Substitutions in a nanobody against an ASCH domain-containing protein

The nanobody covers a patch of strands, edged by helical and loop residues, on an ASCH domain-containing protein from Pseudomonadota. This surface mixes hydrophobic side chains with exposed backbone and charged groups. All structures here are predicted, and every binding outcome is computed from them rather than measured.

Target sequence: MADELGQLVLAGIKCATAGSVWSYESSGKGVPKPGDLSVVTDANDIPLCIIETVQVDVMPFSAVSEEFAATEGEGDGSLDYWRKVHVDFFTRECESSGRRFSQDMLLACERFRVVYPREAGTRTA

Starting binder: EVQLVESGGGLVQPGGSLRLSCAASGFTFGKYLMSWVRQAPGKGLEWVSYIGGDGSTINYADSVKGRFTISRDNSKNTLYLQMNSLRAEDTASYYCARMYDKFRGDEVWGQGTLVTVSS

Predicted structure:
């Protein structure tokens, strides 16, 4: 699972991610903003790449589009797959913090690019 | 309590050298990838280098490759950055970081140490 997401990022298939605004705020980090840098590691904590946040849109879970789900690139890239996986993920996240999942919960829908290695994150034509 | 504390910054002339140190506490240092990230005045963050937990995986941004050397001493829980052939554009606050892992969360940053490269 975790190894698959990192490989999707390296391959340029996964160029977005979504997290709950509540989780970001409770962690003290805050919602990602353009220019933020992050690392992507494999299951053994070996670094795969460095990414830079390029755009963040805050919206309710119910408002996530087919285009964003395809940009996130998980599974078959469909909105149906995206919703299934993320309902499960955010339900578990909410329960661990004493909250309940809601279609109205706010997500930070983040788009990013790979900045190292220089050739990673680029699809072959 | 997890902490990272940088030291070694200061004023240096172009062409000079500095060695930055970062003392880590509150976690098993040798298990984690560590990074240096810098921020020039009025600019965004720029990743500089990372080193894997056992020291075997090392990478540098193109802007510093060949001039900077990252290292670690896991017995002392310390991360280092040797900076040689410094240029004015290297002027920045330098942060030691266990960078945010995008899919696993969690990050630790030091408070930064200022390096000024000026005549």
């Amino acid at each position: 699972m975790a190894d698959e997401l990192g490989q999707l990022v390296l391959a340029g298939i996964k160029c977005a991610t979504a997290g709950s605004v509540w989780s970001y705020e409770s962690s003290g980090k805050g919602v990602p903003k353009p220019g933020d840098l992050s690392v992507v590691t494999d299951a053994n904590d070996i670094p795969l790449c460095i990414i830079e946040t390029v755009q963040v849109d805050v919206m309710p879970f119910s408002a996530v589009s087919e285009e964003f789900a395809a940009t996130e690139g998980e599974g078959d890239g469909s909105l149906d797959y995206w919703r299934k996986v993320h309902v499960d993920f955010f339900t578990r996240e909410c329960e661990s913090s004493g909250r309940r999942f809601s279609q109205d919960m706010l997500l930070a829908c983040e788009r990013f690019r790979v900045v190292y290695p220089r050739e990673a994150g680029t699809r072959t034509a | 309590e997890v902490q990272l504390v940088e030291s070694g910054g200061g004023l240096v002339q172009p062409g000079g050298s500095l060695r930055l140190s970062c003392a880590a506490s509150g976690f098993t240092f040798g298990k984690y990838l560590m990074s240096w990230v810098r921020q020039a005045p009025g600019k965004g963050l720029e990743w500089v280098s990372y080193i894997g937990g056992d020291g075997s995986t090392i990478n540098y941004a193109d802007s510093v490759k060949g001039r900077f050397t990252i290292s670690r001493d896991n017995s002392k829980n310390t991360l280092y950055l040797q900076m040689n052939s410094l240029r004015a554009e290297d002027t920045a606050s330098y942060y030691c970081a266990r960078m945010y892992d995008k899919f696993r969360g969690d990050e630790v940053w030091g408070q930064g140490t200022l390096v000024t490269v000026s005549s």

Numbering runs sequentially along each chain, not by an antibody scheme. The binder's CDR3 lies along target residues Leu37 to Asp42, while its CDR1, CDR2 and framework cover target Pro47, Ile50 and Tyr116. Each mutant carries one binder substitution and is compared with the reference, the best design so far.

1. Q: Would leucine 33 to tyrosine be a step backward? A: Yes, predicted binding worsens. In CDR1, Leu33 rests against target Pro47, whereas the mutant cannot be placed reliably. The larger, more polar ring may fit poorly there.

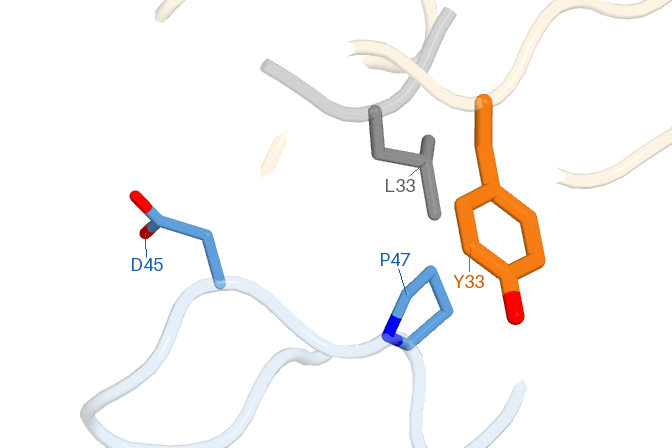
Leucine 33 to tyrosine, with the old side chain in gray, the new one in orange, and target Asp45 and Pro47 in blue. Here and below, any dashes link polar atoms that lie close in one sampled model; the discussion ignores those that don't recur across predictions.

2. Q: Does tyrosine 50 to valine reduce binding? A: Yes, it is predicted to. Tyr50 in CDR2 lies against target Pro47 and Ile50, and with valine the binding arrangement becomes uncertain. A short, branched side chain probably cannot span the same surface.

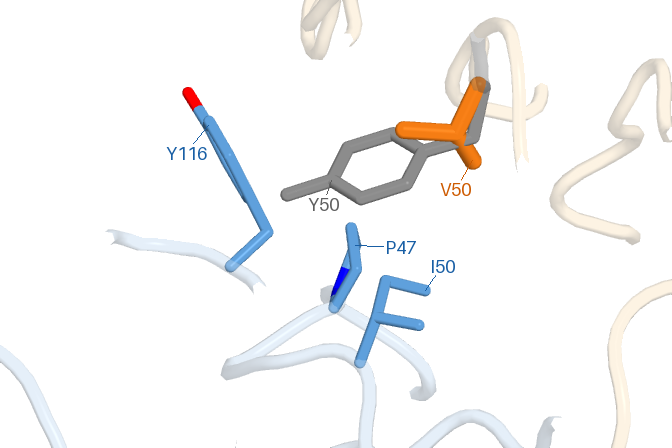
Tyrosine 50 to valine, laid onto the earlier design's pose, with target Pro47, Ile50 and Tyr116.

3. Q: How does binding shift, if at all, with arginine 104 to alanine? A: It shifts downward in the prediction. Arg104 in CDR3 hydrogen-bonds to target Thr41 and the backbone of Asp42. The mutant has no dependable structure, but alanine's methyl group cannot form such bonds, which may explain the loss.

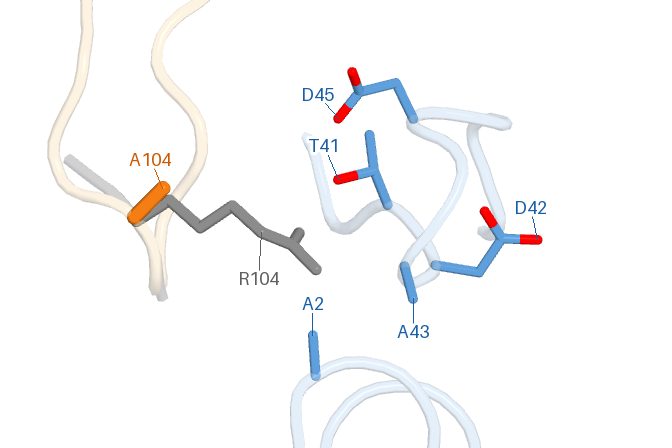
Arginine 104 to alanine, near target Thr41, Asp42 and Asp45.

4. Q: Does tyrosine 100 to tryptophan undermine what the reference does well? A: Yes, it undermines predicted binding. Tyr100 in CDR3 leans on target Lys29 and makes a backbone-to-backbone hydrogen bond with Val39. No clear pose emerges with tryptophan, whose bulk may disturb how the loop sits.

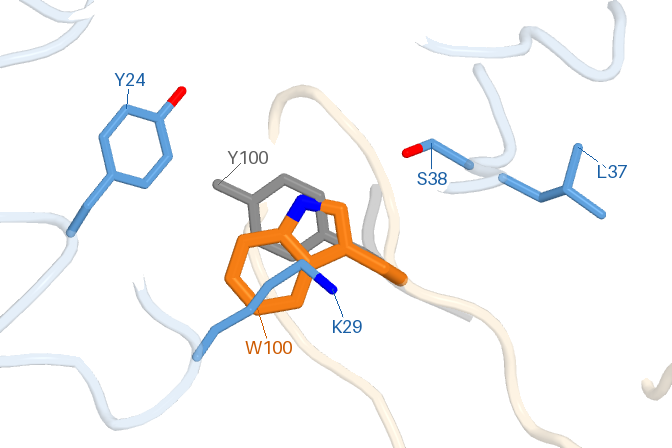
Tyrosine 100 to tryptophan, beside target Tyr24, Lys29, Leu37 and Ser38.

5. Q: True or false: the arginine 104 to glutamine mutant and the reference bind about equally? A: True, as modelled. Glutamine keeps the hydrogen bond to target Thr41 but gives up the one to the Asp42 backbone. A neutral hydrogen-bonding side chain seems sufficient in this setting. With no gain, the reference keeps arginine.

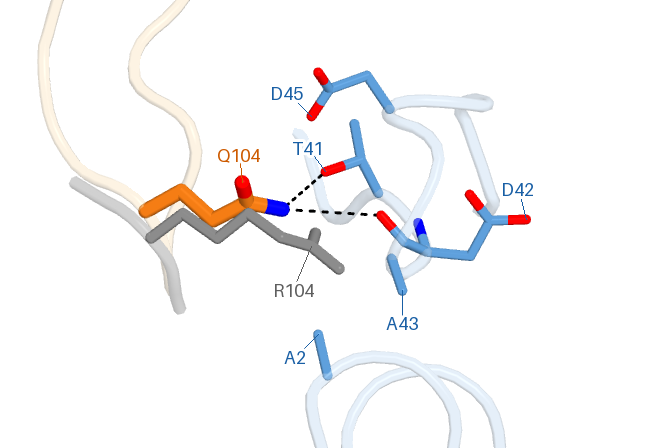
Arginine 104 to glutamine, near target Thr41, Asp42 and Asp45.

6. Q: Would methionine 99 to tryptophan be a step backward? A: Yes, computed binding worsens. Met99 in CDR3 nestles among target Leu37, Ser38, Val39 and Ile50, while the mutant's placement is uncertain. A rigid double ring may not fit where a flexible chain does.

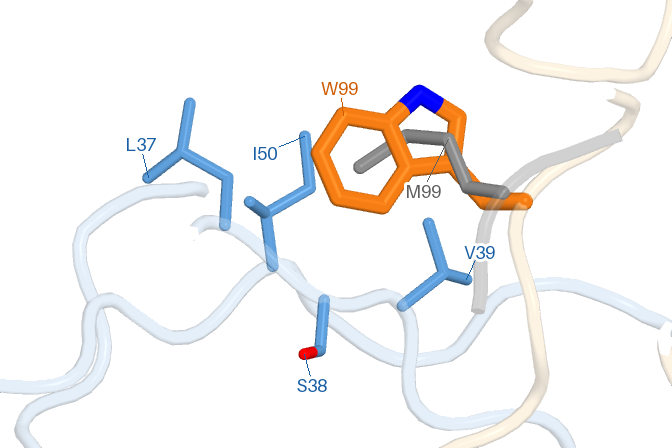
Methionine 99 to tryptophan, among target Leu37, Ser38, Val39 and Ile50.

7. Q: Does asparagine 59 to alanine reduce binding? A: No, it greatly increases predicted binding, and this mutant becomes the reference. Asn59 in CDR2 both touches and hydrogen-bonds to target Tyr116; alanine keeps only the packing. The contacts alone do not explain so large a gain, though a small nonpolar group may sit more easily against the ring.

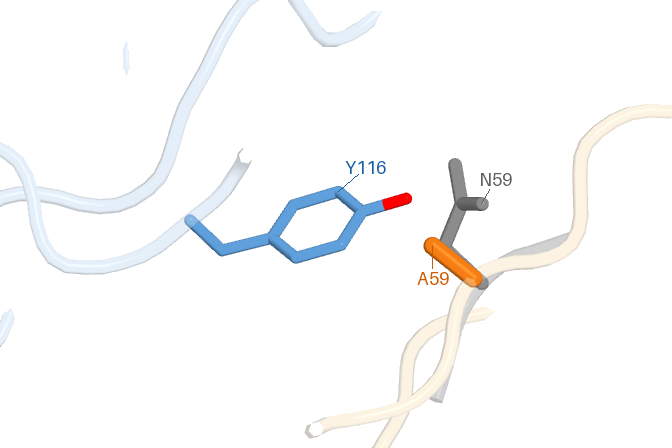
Asparagine 59 to alanine, beside target Tyr116.

8. Q: How does binding shift, if at all, with arginine 104 to valine? A: Predicted binding shifts sharply downward. In the current reference, Arg104 hydrogen-bonds to the target's Asp42 backbone and forms a salt bridge with Asp45. Valine makes no consistent contact. Together with alanine and glutamine, this suggests that the position needs both reach and a polar tip.

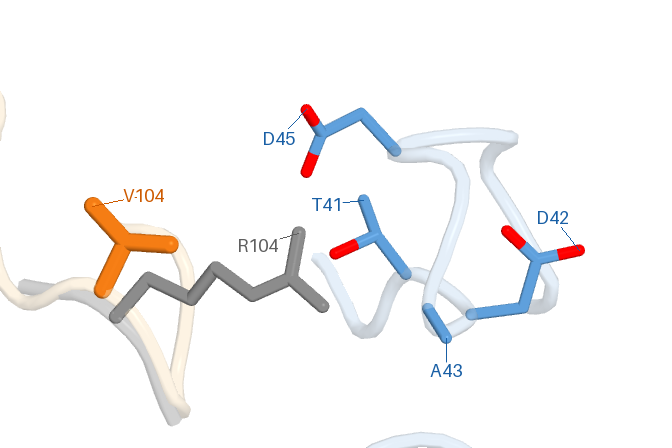
Arginine 104 to valine, near target Thr41, Asp42, Ala43 and Asp45.

9. Q: Does tyrosine 100 to threonine undermine what the reference does well? A: No, it improves predicted binding and is carried forward. Threonine only grazes target Val39, giving up tyrosine's backbone bond there and its contact with Lys29. Binder Leu33 and Met99 now pack against Val39, although Met99 leaves target Ile50. Binder Asp101 leaves Val39 and moves its hydrogen bond from the side chain of target Thr41 to its backbone. Given the tryptophan result, a smaller residue may let the loop settle more favorably.

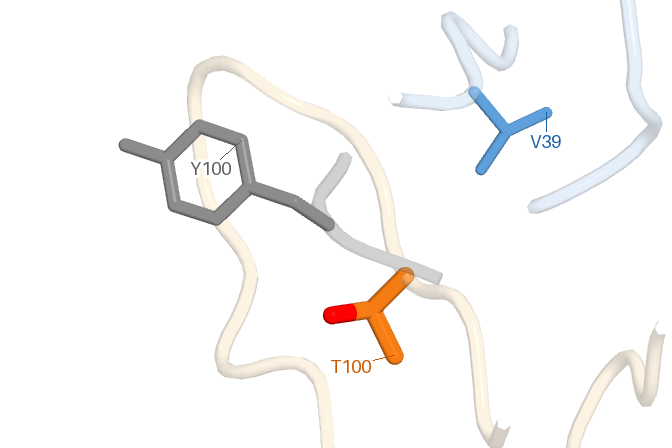
Tyrosine 100 to threonine, with the old binder laid onto the new pose beside target Val39.

10. Q: True or false: the glutamate 107 to arginine mutant and the reference bind about equally? A: False; the mutant is predicted to bind far worse. Glu107 in CDR3, initially salt-bridged to target Lys29, only brushes Lys29 and Leu37 in this reference. Arginine yields no trustworthy pose, perhaps because it brings bulk and positive charge near that lysine.

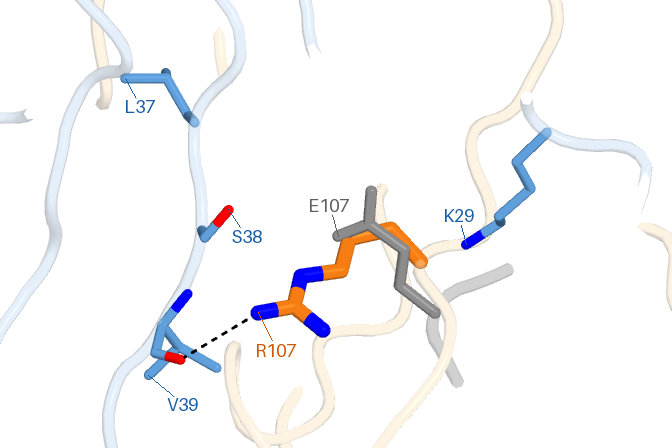
Glutamate 107 to arginine, near target Lys29, Leu37, Ser38 and Val39.

11. Q: Would tyrosine 50 to histidine be a step backward? A: Yes, modelled binding worsens. Histidine holds on to target Pro47 but loses Ile50, and binder Met99 also loses target Leu37. The smaller, more polar ring appears to cover only part of tyrosine's hydrophobic patch.

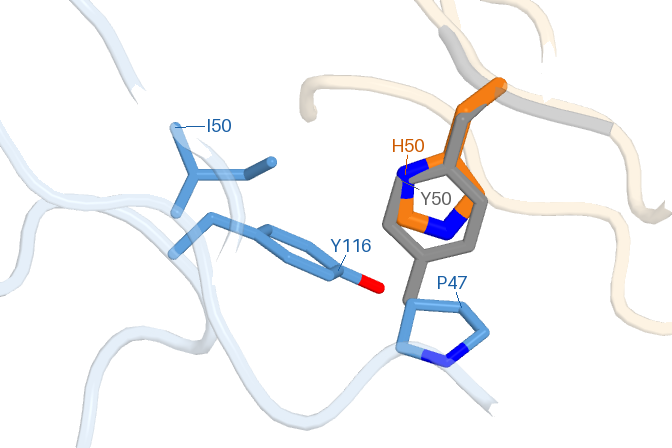
Tyrosine 50 to histidine, with target Pro47, Ile50 and Tyr116.

12. Q: Does phenylalanine 103 to methionine reduce binding? A: Yes, the predicted reduction is large. Phe103 in CDR3 fills a pocket lined by target Leu5, Val9, Lys14, Thr17, Val40 and Phe112, whereas methionine merely skims Lys14 and Thr17. Binder Arg104 also loses its hydrogen bonds to target Thr41 and Asp42, although Asp101 gains one to Thr41. The ring probably anchors this part of the loop.

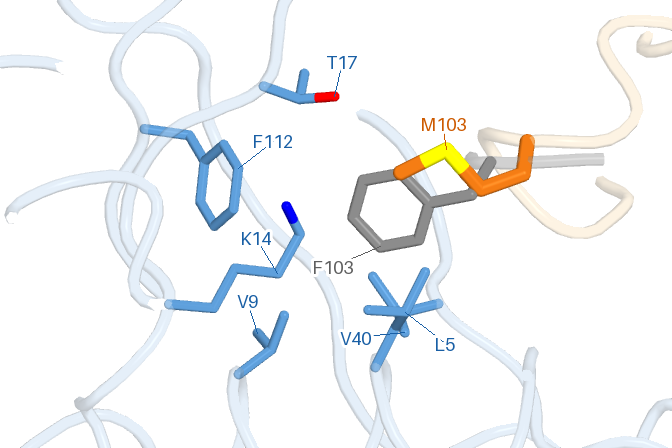
Phenylalanine 103 to methionine, among target Leu5, Val9, Lys14, Thr17, Val40 and Phe112.

13. Q: How does binding shift, if at all, with tyrosine 50 to glutamate? A: It is expected to fall steeply. Tyrosine's packing against target Pro47 and Ile50 gives way to an unresolved pose. Burying a negative charge against these nonpolar residues is likely to be costly.

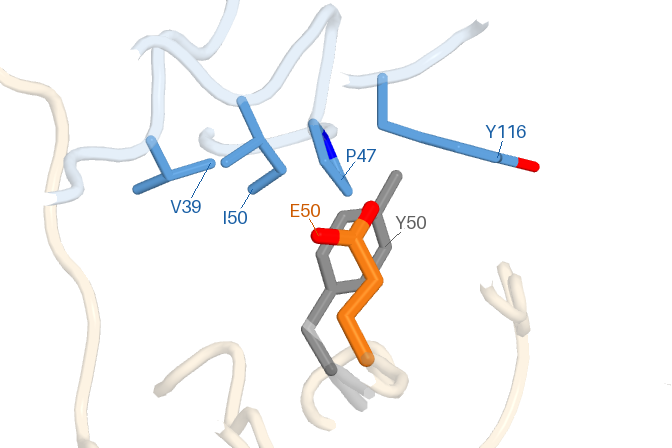
Tyrosine 50 to glutamate, with target Val39, Pro47, Ile50 and Tyr116.

14. Q: Does lysine 102 to histidine undermine what the reference does well? A: No, predicted binding keeps pace, and the reference retains lysine. At this CDR3 position, both residues contact target Ser38 and Ile51 and pair with the Val39 backbone. Histidine trades the salt bridge to target Glu110 for packing against it and hydrogen bonds to Glu110 and Ser38, while binder Met99 loses Leu37 and Ser38. The gains and losses seem to cancel.

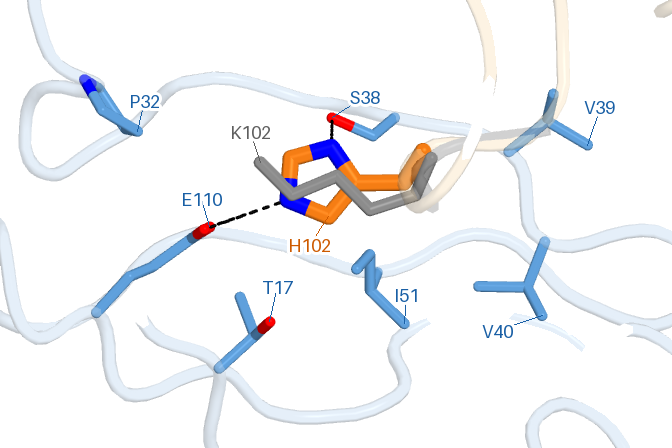
Lysine 102 to histidine, among target Ser38, Val39, Ile51 and Glu110.

15. Q: True or false: the phenylalanine 103 to isoleucine mutant and the reference bind about equally? A: False; computed binding is far worse. Without the ring seated among target Leu5, Val9, Val40 and Phe112, the binder has no reliable placement. Taken with methionine, this suggests that the pocket needs aromatic size and shape as well as hydrophobicity.

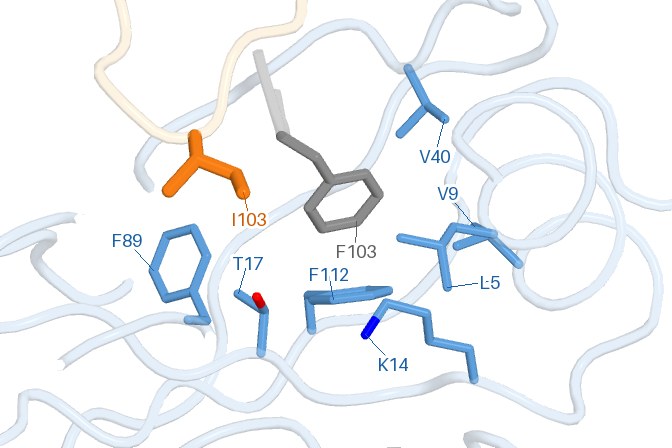
Phenylalanine 103 to isoleucine, among target Leu5, Val9, Val40, Phe89 and Phe112.

16. Q: Would tyrosine 50 to methionine be a step backward? A: Yes, predicted binding worsens greatly. The modelled complex is too uncertain to show whether methionine reaches target Pro47 and Ile50 as tyrosine does. Since valine, histidine and glutamate also fall short, a broad aromatic face probably suits this patch.

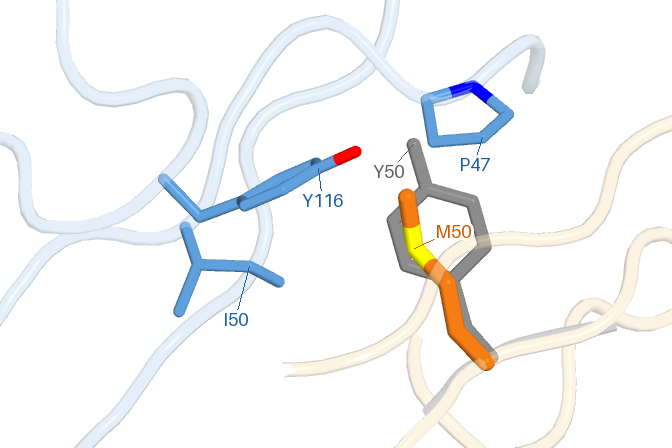
Tyrosine 50 to methionine, with target Pro47, Ile50 and Tyr116.

17. Q: Does glutamate 107 to asparagine reduce binding? A: No, it increases predicted binding, making this mutant the reference. Where glutamate has only glancing contact with target Lys29 and Leu37, asparagine hydrogen-bonds to the Leu37 backbone, and binder Asp106 now settles against Lys29. A short, neutral amide may suit this strand better than either glutamate or arginine.

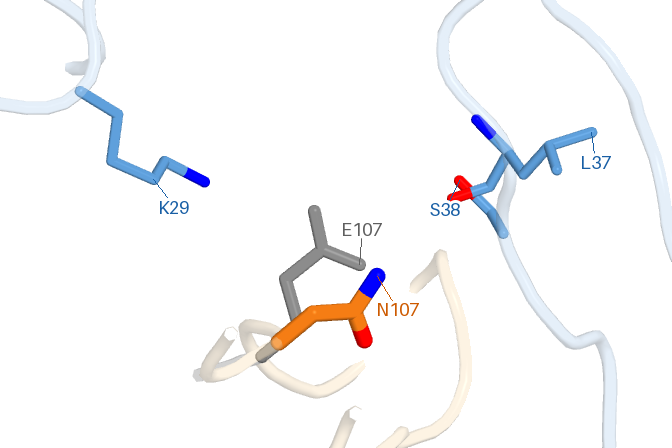
Glutamate 107 to asparagine, near target Lys29, Leu37 and Ser38.

The best design overall combines asparagine 59 to alanine, tyrosine 100 to threonine and glutamate 107 to asparagine. It is predicted to bind far better than the starting nanobody.

Final binder: EVQLVESGGGLVQPGGSLRLSCAASGFTFGKYLMSWVRQAPGKGLEWVSYIGGDGSTIAYADSVKGRFTISRDNSKNTLYLQMNSLRAEDTASYYCARMTDKFRGDNVWGQGTLVTVSS

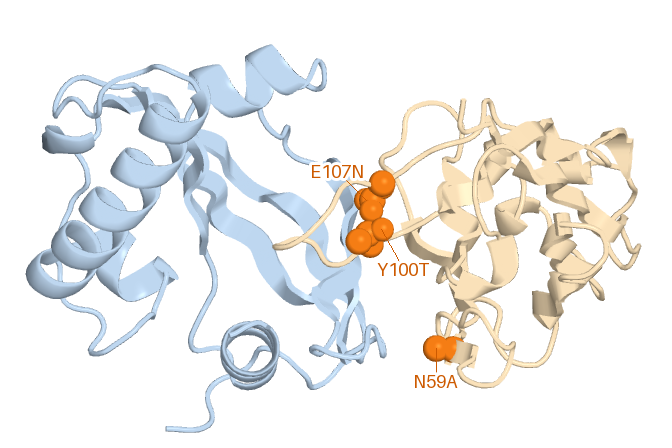
The whole final complex, with the target in pale blue, the binder in pale orange and the side chains that differ from the start as orange spheres.

For this target, the predictions favor aromatic anchors on the binder: Phe103 in the pocket around target Val40 and Phe112, and Tyr50 across target Pro47 and Ile50. Binder Leu33 and Met99 add packing around target Val39. Position 104 is best served by a long polar side chain reaching target Thr41 and the adjoining loop, with glutamine matching arginine in the starting design. Position 102 accepts lysine or histidine, each engaging target Glu110 while pairing with the Val39 backbone.

Around these contacts, the predictions favor compact binder residues: alanine at 59 against target Tyr116, threonine at 100, and asparagine at 107 beside the target's Leu37 backbone. They disfavor larger rings at 33, 99 and 100, short nonpolar side chains at 104, arginine at 107, and every replacement tried for the rings at 50 and 103.